# Interface mutations in a minibinder against YhbY

The target is the ribosome assembly RNA-binding protein YhbY from a Marinimicrobia bacterium.

Target sequence: MEINSKQKQLLKGVAHNTKPSIIIGKDGLTPGTLQSIKKALESKELIKIKFNAFKDSKNELAKNIELETKSSIISKIGNVFIYFRQNPDIEKRKYFLDKEI

Starting binder: FKRLRFRIEAALEIAEALADGIESGLDPSTARVVAEHVAYQAERIIASYRRNMRRLARGEPDPDQ

This is the structural model for those sequences.
């Protein structure tokens, strides 16, 4: 899903003062952590993931998360990455990136 | 009424994020974008409420249950 700059501005604004939903520690991107990320995306659409470990390789791990969860990286701030995945069920969507009149 | 409650809760969460962001220095241009989205959420709440009231007037079961 491609997200334009105005849409990213909205999502970053909403996420500005939120706390990380997922923390990546010494064990890395385990199957359990990946499932937690998928569940968080399904329920919240917009999440923060903080890397407490793997700081030198965090960009590679962040890209792997994007591919494995079919989400989009909206922004990164230090060791925190903001991810978005729109719910395919329109009735479960919290964020409307392409509003209709 | 589950869809209406969900919409209200989503709108509340985004409005709270706006308030928290303003208090922590979120830039005015971004705050306005978020605020416009809160207004759109209010429109979605009204639409959901009207849909539920029309269904009740026709005697239909709540489709959200």
């Amino acid at each position: 899903m491609e997200i334009n700059s105005k849409q990213k501005q909205l999502l970053k604004g909403v996420a500005h003062n939120t706390k990380p939903s997922i923390i990546i520690g010494k064990d890395g991107l385990t199957p359990g952590t990946l499932q937690s990320i998928k569940k968080a995306l399904e329920s919240k659409e917009l999440i923060k993931i903080k890397f407490n470990a793997f700081k030198d390789s965090k960009n590679e791990l962040a890209k792997n998360i994007e591919l494995e969860t079919k989400s989009s990286i909206i922004s990164k701030i230090g060791n925190v990455f903001i991810y978005f995945r729109q719910n395919p069920d329109i009735e479960k969507r919290k964020y409307f990136l392409d509003k209709e009149i | 009424f589950k869809r209406l409650r969900f919409r209200i809760e989503a709108a509340l969460e985004i409005a709270e994020a706006l308030a928290d962001g303003i208090e922590s220095g979120l830039d005015p241009s971004t705050a306005r974008v978020v605020a416009e989205h809160v207004a759109y959420q209010a429109e979605r709440i009204i639409a959901s409420y009207r849909r539920n009231m029309r269904r009740l007037a026709r005697g239909e079961p709540d489709p959200d249950q």

All structures are computed, and each outcome comes from comparing predicted interfaces, not from measurement.

## The helical face of the binder

The first mutant changes binder arginine 7 to aspartate, valine 34 to alanine and arginine 44 to proline. It ranks far worse than the starting design, which remains the reference. In the reference, Arg7 on helix 1 hydrogen bonds to the backbone of target Arg93 and rests on target Phe96. On helix 2, Val34 covers target Gly13 and Val14, and Arg44 grazes target Phe96. The mutant cannot be placed reliably on the target. Charge reversal, lost packing and a helix-breaking proline are all plausible causes.

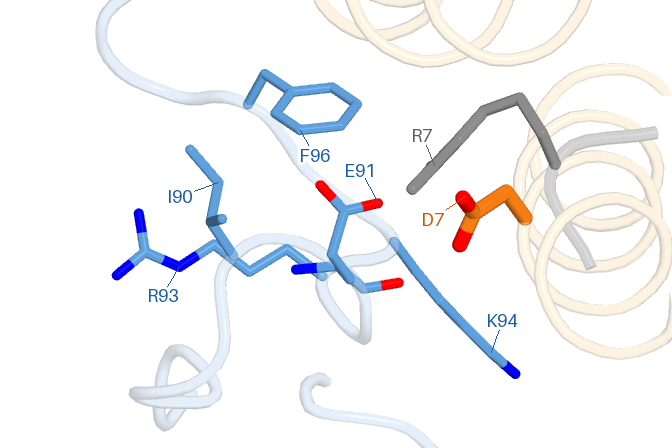
Arginine 7 to aspartate is overlaid on the reference pose, with the old side chain gray, the new one orange and target Glu91, Arg93 and Phe96 blue. Dashes in these pictures mark polar contacts in a single prediction; the description keeps to bonds found in a majority of the models.

Changing binder arginine 7 to tyrosine, leucine 26 to tyrosine and glutamine 41 to leucine gives a mutant that ranks worse and is dropped. Tyr7 loses the hydrogen bond to the backbone of target Arg93, and Leu41 on helix 2 cannot replace the one to the backbone of target Lys94. In the binder's loop, Tyr26 bonds to the backbone of target Gly13 but leaves target His16. The polar losses may outweigh the gains, although no mutation is isolated.

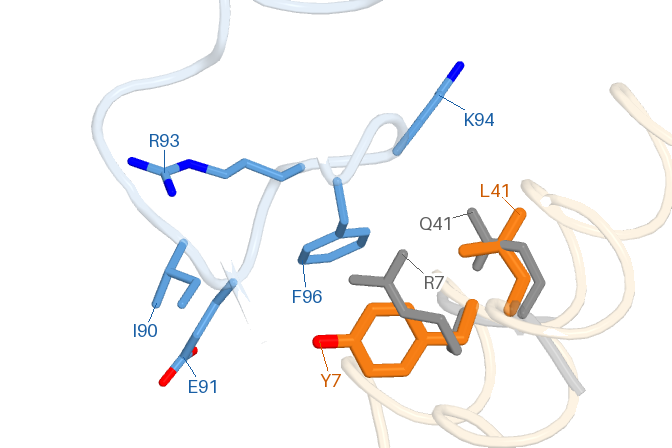
Arginine 7 to tyrosine and glutamine 41 to leucine are shown with target Arg93, Lys94 and Phe96.

With binder isoleucine 14 changed to threonine, the design ranks about the same, and the reference stands. Ile14 on helix 1 lies against target Tyr95, whereas the smaller threonine only brushes it and target Val14. Binder Arg7 gains a salt bridge to target Glu91, which may offset the lost packing.

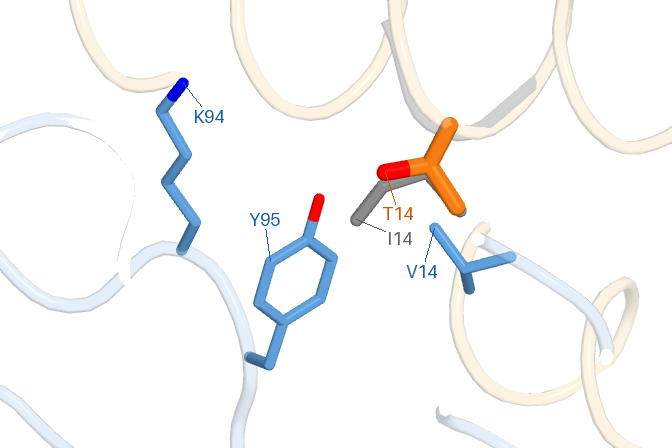
Isoleucine 14 to threonine is shown with target Val14, Lys94 and Tyr95.

A mutant combining binder arginine 7 to proline, aspartate 20 to asparagine and valine 34 to threonine ranks far worse and is discarded. Besides the Arg7 and Val34 sites, it alters binder Asp20, which meets target Asn17. No dependable complex is predicted. Proline could distort helix 1, and threonine brings a hydroxyl to a nonpolar contact.

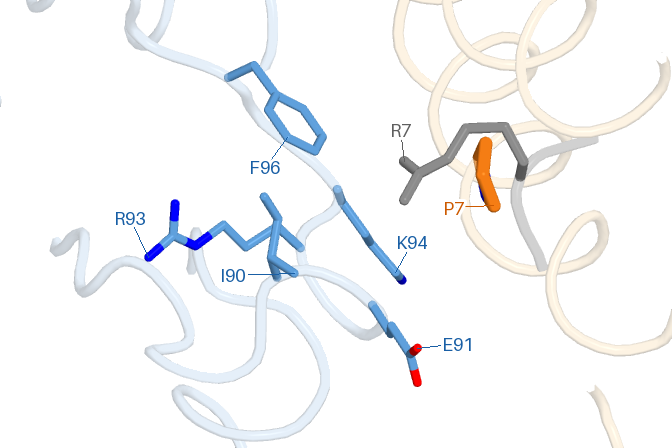
Arginine 7 to proline appears with target Glu91, Arg93 and Phe96.

Binder alanine 10 to leucine, threonine 30 to isoleucine and valine 34 to alanine together rank far worse, and none is kept. In the reference, Ala10 sits at the edge of target Lys94 and Thr30 hydrogen bonds to target Gln9. The mutant's position is uncertain, but isoleucine cannot supply that bond, leucine may crowd its site, and alanine offers less surface to target Gly13 and Val14.

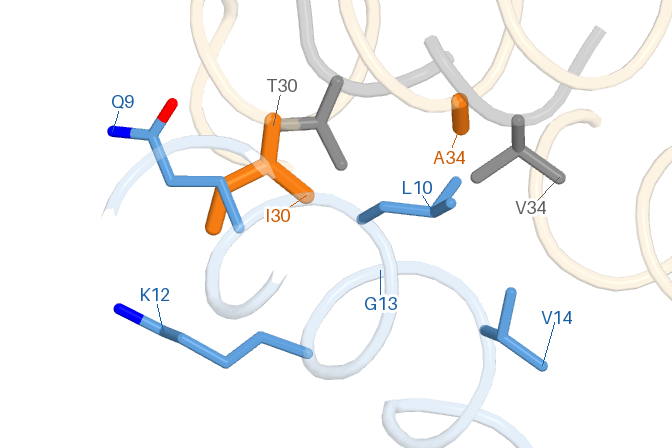
Threonine 30 to isoleucine and valine 34 to alanine appear with target Gln9, Gly13 and Val14.

The next mutant changes binder glutamate 13 to arginine, serine 24 to tyrosine and valine 33 to lysine. It ranks far worse and is set aside. Binder Glu13 forms a salt bridge with target Lys94, binder Ser24 hydrogen bonds to target His16, and binder Val33 contacts target Lys6, Gln9 and Leu10. The mutant yields no trustworthy arrangement. Repulsion is one possible reason, since the new positive charges would lie near target lysines.

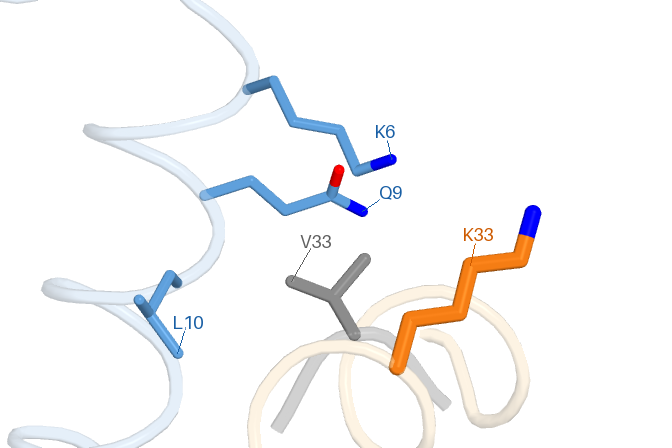
Valine 33 to lysine is overlaid on the reference pose beside target Lys6, Gln9 and Leu10.

## The rim and the connecting loop

Changing binder glutamate 36 to serine makes the design rank better, and this mutant becomes the reference. Neither side chain at this helix 2 position holds a stable contact with the target. Elsewhere, binder Phe6 leaves target Arg93 and binder Val33 leaves target Lys6, so the contacts do not explain the gain.

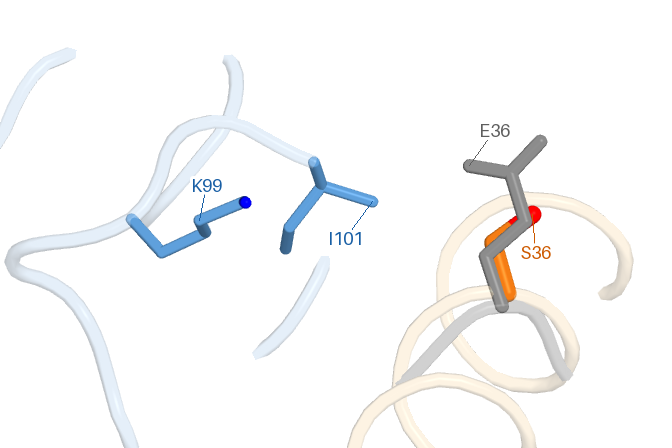
Glutamate 36 to serine is drawn with target Lys99 and Ile101.

Binder phenylalanine 6 to asparagine ranks worse, so Phe6 stays. The ring on helix 1 lies against target Lys92 and Lys94, whose long hydrocarbon stems suit an aromatic partner. Asparagine only skims target Glu91. Binder Arg7 also loses its bond to the target backbone, and binder His37 and Tyr40 lose their packing against target Phe96, suggesting that the ring helps seat the wider interface.

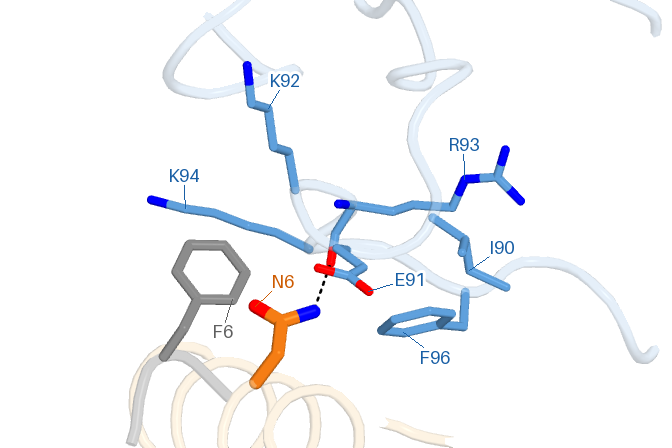
Phenylalanine 6 to asparagine is drawn with target Glu91, Lys92 and Lys94.

When binder leucine 26 changes to valine, the mutant ranks far worse and is not retained. Leu26 reaches from the loop to target His16, while the shorter valine makes no lasting contact. Binder Ser24 also shifts its hydrogen bond from target His16 to Asn17. Leucine's reach and shape appear to matter more than nonpolar character alone.

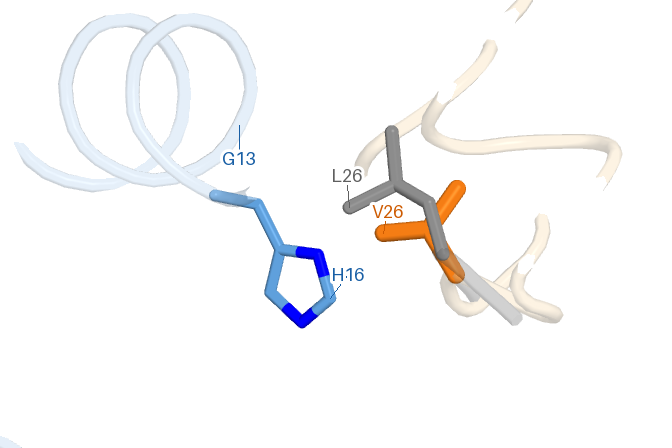
Leucine 26 to valine is shown with target Gly13 and His16.

The mutant carrying binder valine 33 to isoleucine and serine 48 to leucine ranks better, and both mutations enter the reference. Ile33 keeps valine's contacts with target Gln9 and Leu10 and extends to target Lys6 and Ile101. Binder His37 gains a hydrogen bond to the backbone of target Phe96. Leu48 has no persistent target contact, although leucine favors helices more than serine does. Either fuller packing or a steadier helix 2 could contribute.

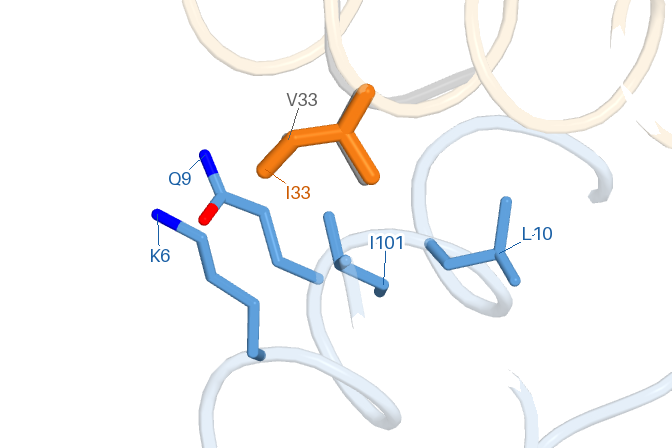
Valine 33 to isoleucine is shown with target Lys6, Gln9, Leu10 and Ile101.

On helix 1 of the binder, isoleucine 14 to threonine, alanine 17 to tyrosine and serine 24 to alanine are made together. The mutant ranks better and becomes the reference. Position 14 moves from target Tyr95 to Val14, and binder Tyr17 keeps alanine's contact with target Val14 while reaching target Thr18. Binder Ala24 trades the hydrogen bond to target His16 for contact with target Asn17. Binder Arg7 switches from target Arg93 and Phe96 to a salt bridge with target Glu91. Threonine alone makes little difference in the earlier background, so the broader tyrosine surface is a plausible contributor, but its effect is not isolated.

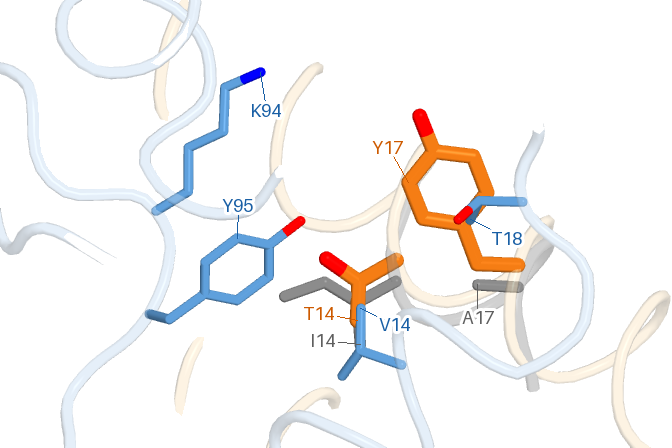
Isoleucine 14 to threonine and alanine 17 to tyrosine appear with target Val14, Thr18 and Tyr95.

## Around target Phe96 and Gly13

With binder phenylalanine 6 to tryptophan, glutamate 43 to histidine and arginine 44 to threonine, the design ranks far worse, leaving the reference unchanged. Trp6 retains target Lys92 and Lys94 and adds target Arg93. His43 loses a marginal contact with target Ile101, and Thr44 still meets target Phe96. The salt bridge to target Glu91 passes from binder Arg7 to binder Arg51. These modest shifts do not account for so large a drop.

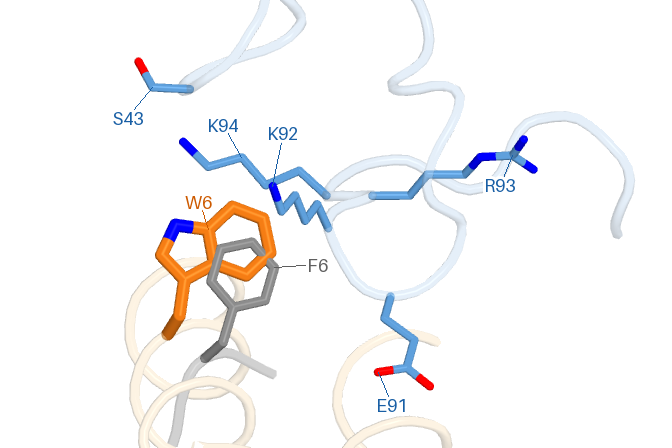
Phenylalanine 6 to tryptophan appears with target Lys92, Arg93 and Lys94.

Another mutant changes binder valine 34 to threonine, tyrosine 40 to phenylalanine and arginine 44 to methionine. It ranks far worse and is dropped. In the reference, Tyr40 lies across target Phe96, Lys99 and Ile101, and Arg44 also rests on target Phe96. The mutant has no reliable placement. Threonine is about the size of valine, so its polarity against target Gly13 and Val14 may be costly, but the lost tyrosine hydroxyl or arginine charge could also matter.

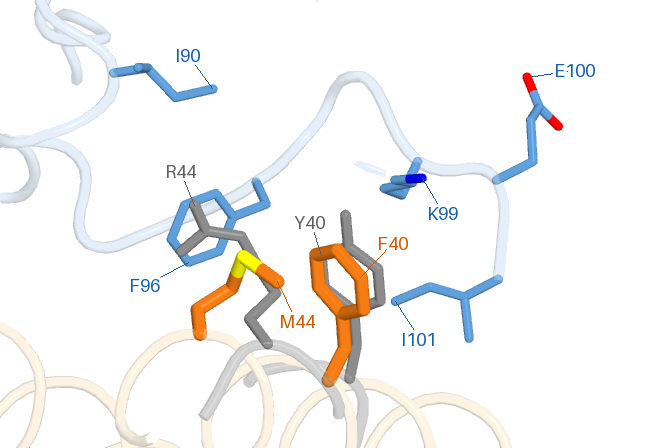
Tyrosine 40 to phenylalanine and arginine 44 to methionine are drawn with target Phe96, Lys99 and Ile101.

Binder histidine 37 to aspartate ranks far worse, and the histidine is retained. From the middle of helix 2, His37 contacts target Leu10, Tyr95 and Phe96 and hydrogen bonds to the backbone of that phenylalanine. With aspartate, the predicted complex becomes uncertain. A short, charged side chain probably cannot replace a ring that both packs and bonds in this largely nonpolar site.

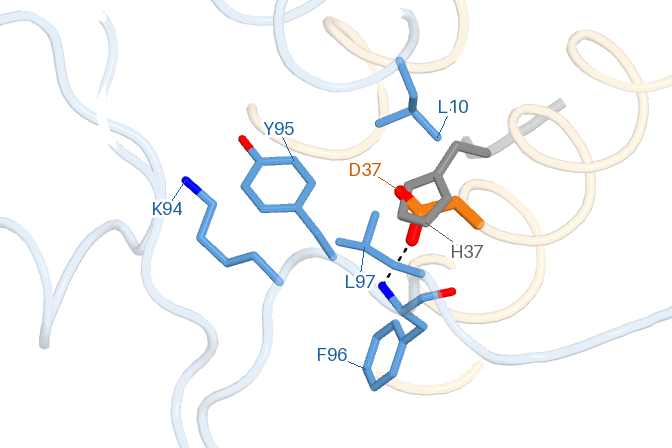
Histidine 37 to aspartate is drawn with target Leu10, Tyr95 and Phe96.

Made alone, binder leucine 26 to tyrosine ranks far worse and is not carried forward. Tyr26 still touches target Gly13 and His16 and adds a hydrogen bond to the glycine's backbone. However, binder Thr14, Ala24 and Thr30 lose their packing against target Val14, Asn17 and Gln9, respectively. The larger ring may shift the binder. Together with the valine result, this suggests a site closely matched to leucine.

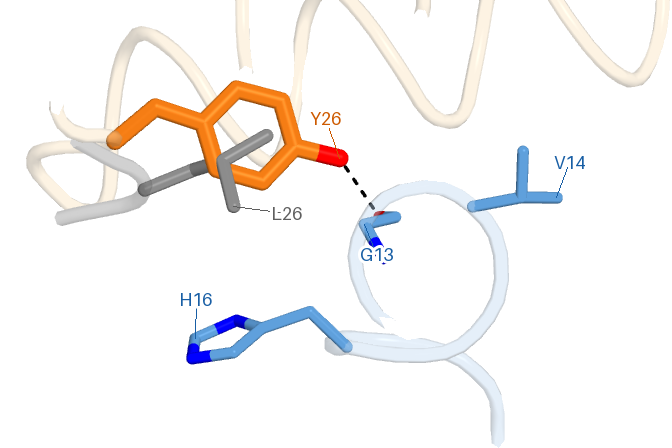
Leucine 26 to tyrosine is shown with target Gly13, Val14 and His16.

Combining binder valine 34 to phenylalanine, glutamine 41 to arginine and arginine 44 to alanine produces a mutant that ranks far worse and is discarded. Its position on the target is unresolved. Phenylalanine may be too large for the space over target Gly13. The other mutations replace the glutamine that bonds to the backbone of target Lys94 and shorten a side chain resting on target Phe96, so the causes cannot be separated.

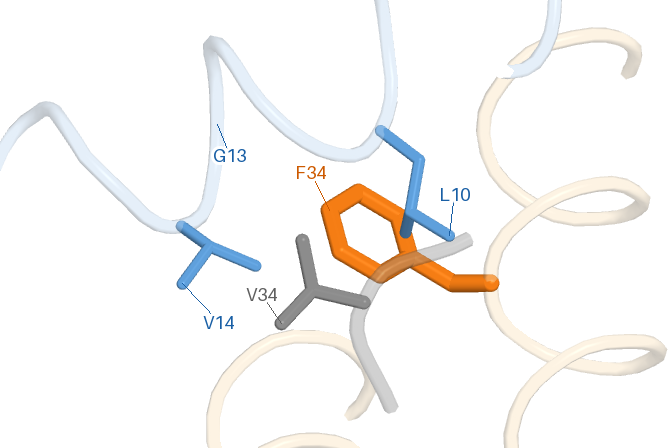
Valine 34 to phenylalanine is shown with target Leu10, Gly13 and Val14.

The single mutation of binder valine 34 to glutamine ranks far worse, and the reference stands. Valine fits against target Gly13 and Val14, whereas glutamine leaves no credible docked arrangement. Glycine's lack of a side chain lets helices approach closely, which probably favors a compact nonpolar partner. This reading also fits the mutants with alanine, threonine or phenylalanine here, although only glutamine is tested alone.

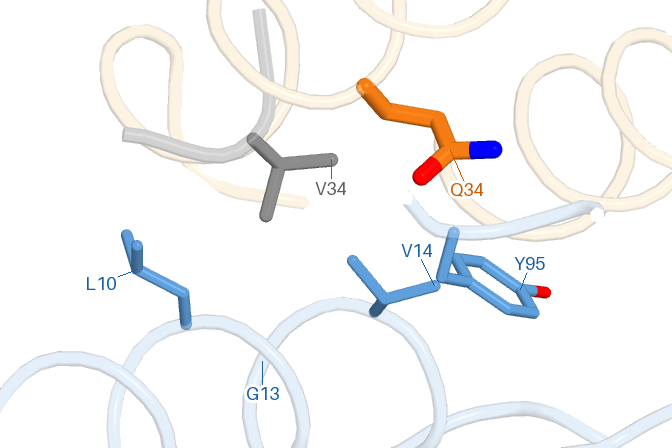
Valine 34 to glutamine appears with target Leu10, Gly13, Val14 and Tyr95.

## The whole interface

The best design carries binder isoleucine 14 to threonine, alanine 17 to tyrosine, serine 24 to alanine, valine 33 to isoleucine, glutamate 36 to serine and serine 48 to leucine. It ranks far better than the start, and its interface is predicted with confidence.

Final binder: FKRLRFRIEAALETAEYLADGIEAGLDPSTARIVASHVAYQAERIIALYRRNMRRLARGEPDPDQ

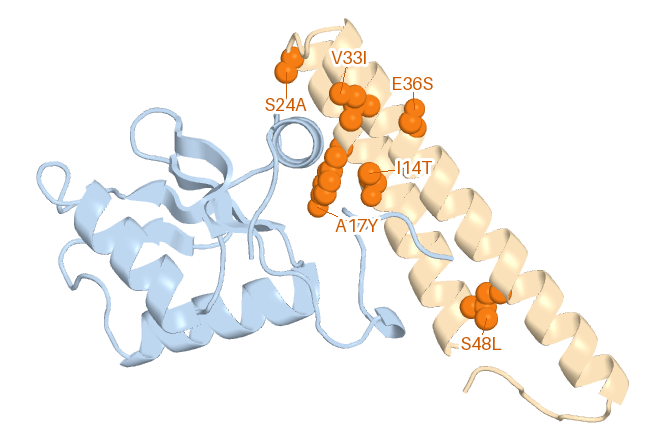
The final complex is shown with the target pale blue, the binder pale orange and the side chains that differ from the start as orange spheres.

The predictions favor a binder that covers both the target stretch from Gln9 to Thr18 and the one from Glu91 to Ile101. Single mutations give the clearest support for compact, nonpolar binder Val34 over target Gly13 and Val14, and for binder Leu26 against target His16. They also support a hydrogen-bonding ring at binder His37, beside target Leu10, Tyr95 and Phe96, and an aromatic ring at binder Phe6, along target Lys92 and Lys94.

With less direct support, they favor complementary charges, pairing binder Arg7 with target Glu91 and binder Glu13 with target Lys94. Polar binder Thr30 and Gln41 supply hydrogen bonds to target Gln9 and the backbone of target Lys94, while binder Tyr17, Ile33 and Tyr40 provide broad packing. Serine is preferred to glutamate at binder position 36, for no reason evident in the contacts.

On the binder, the predictions disfavor a long polar residue at position 34, an acid at 37, a small polar residue at 6, and either valine or tyrosine at 26. Prolines within the helices and positive charges facing target lysines also look unfavorable, although they appear only alongside other mutations.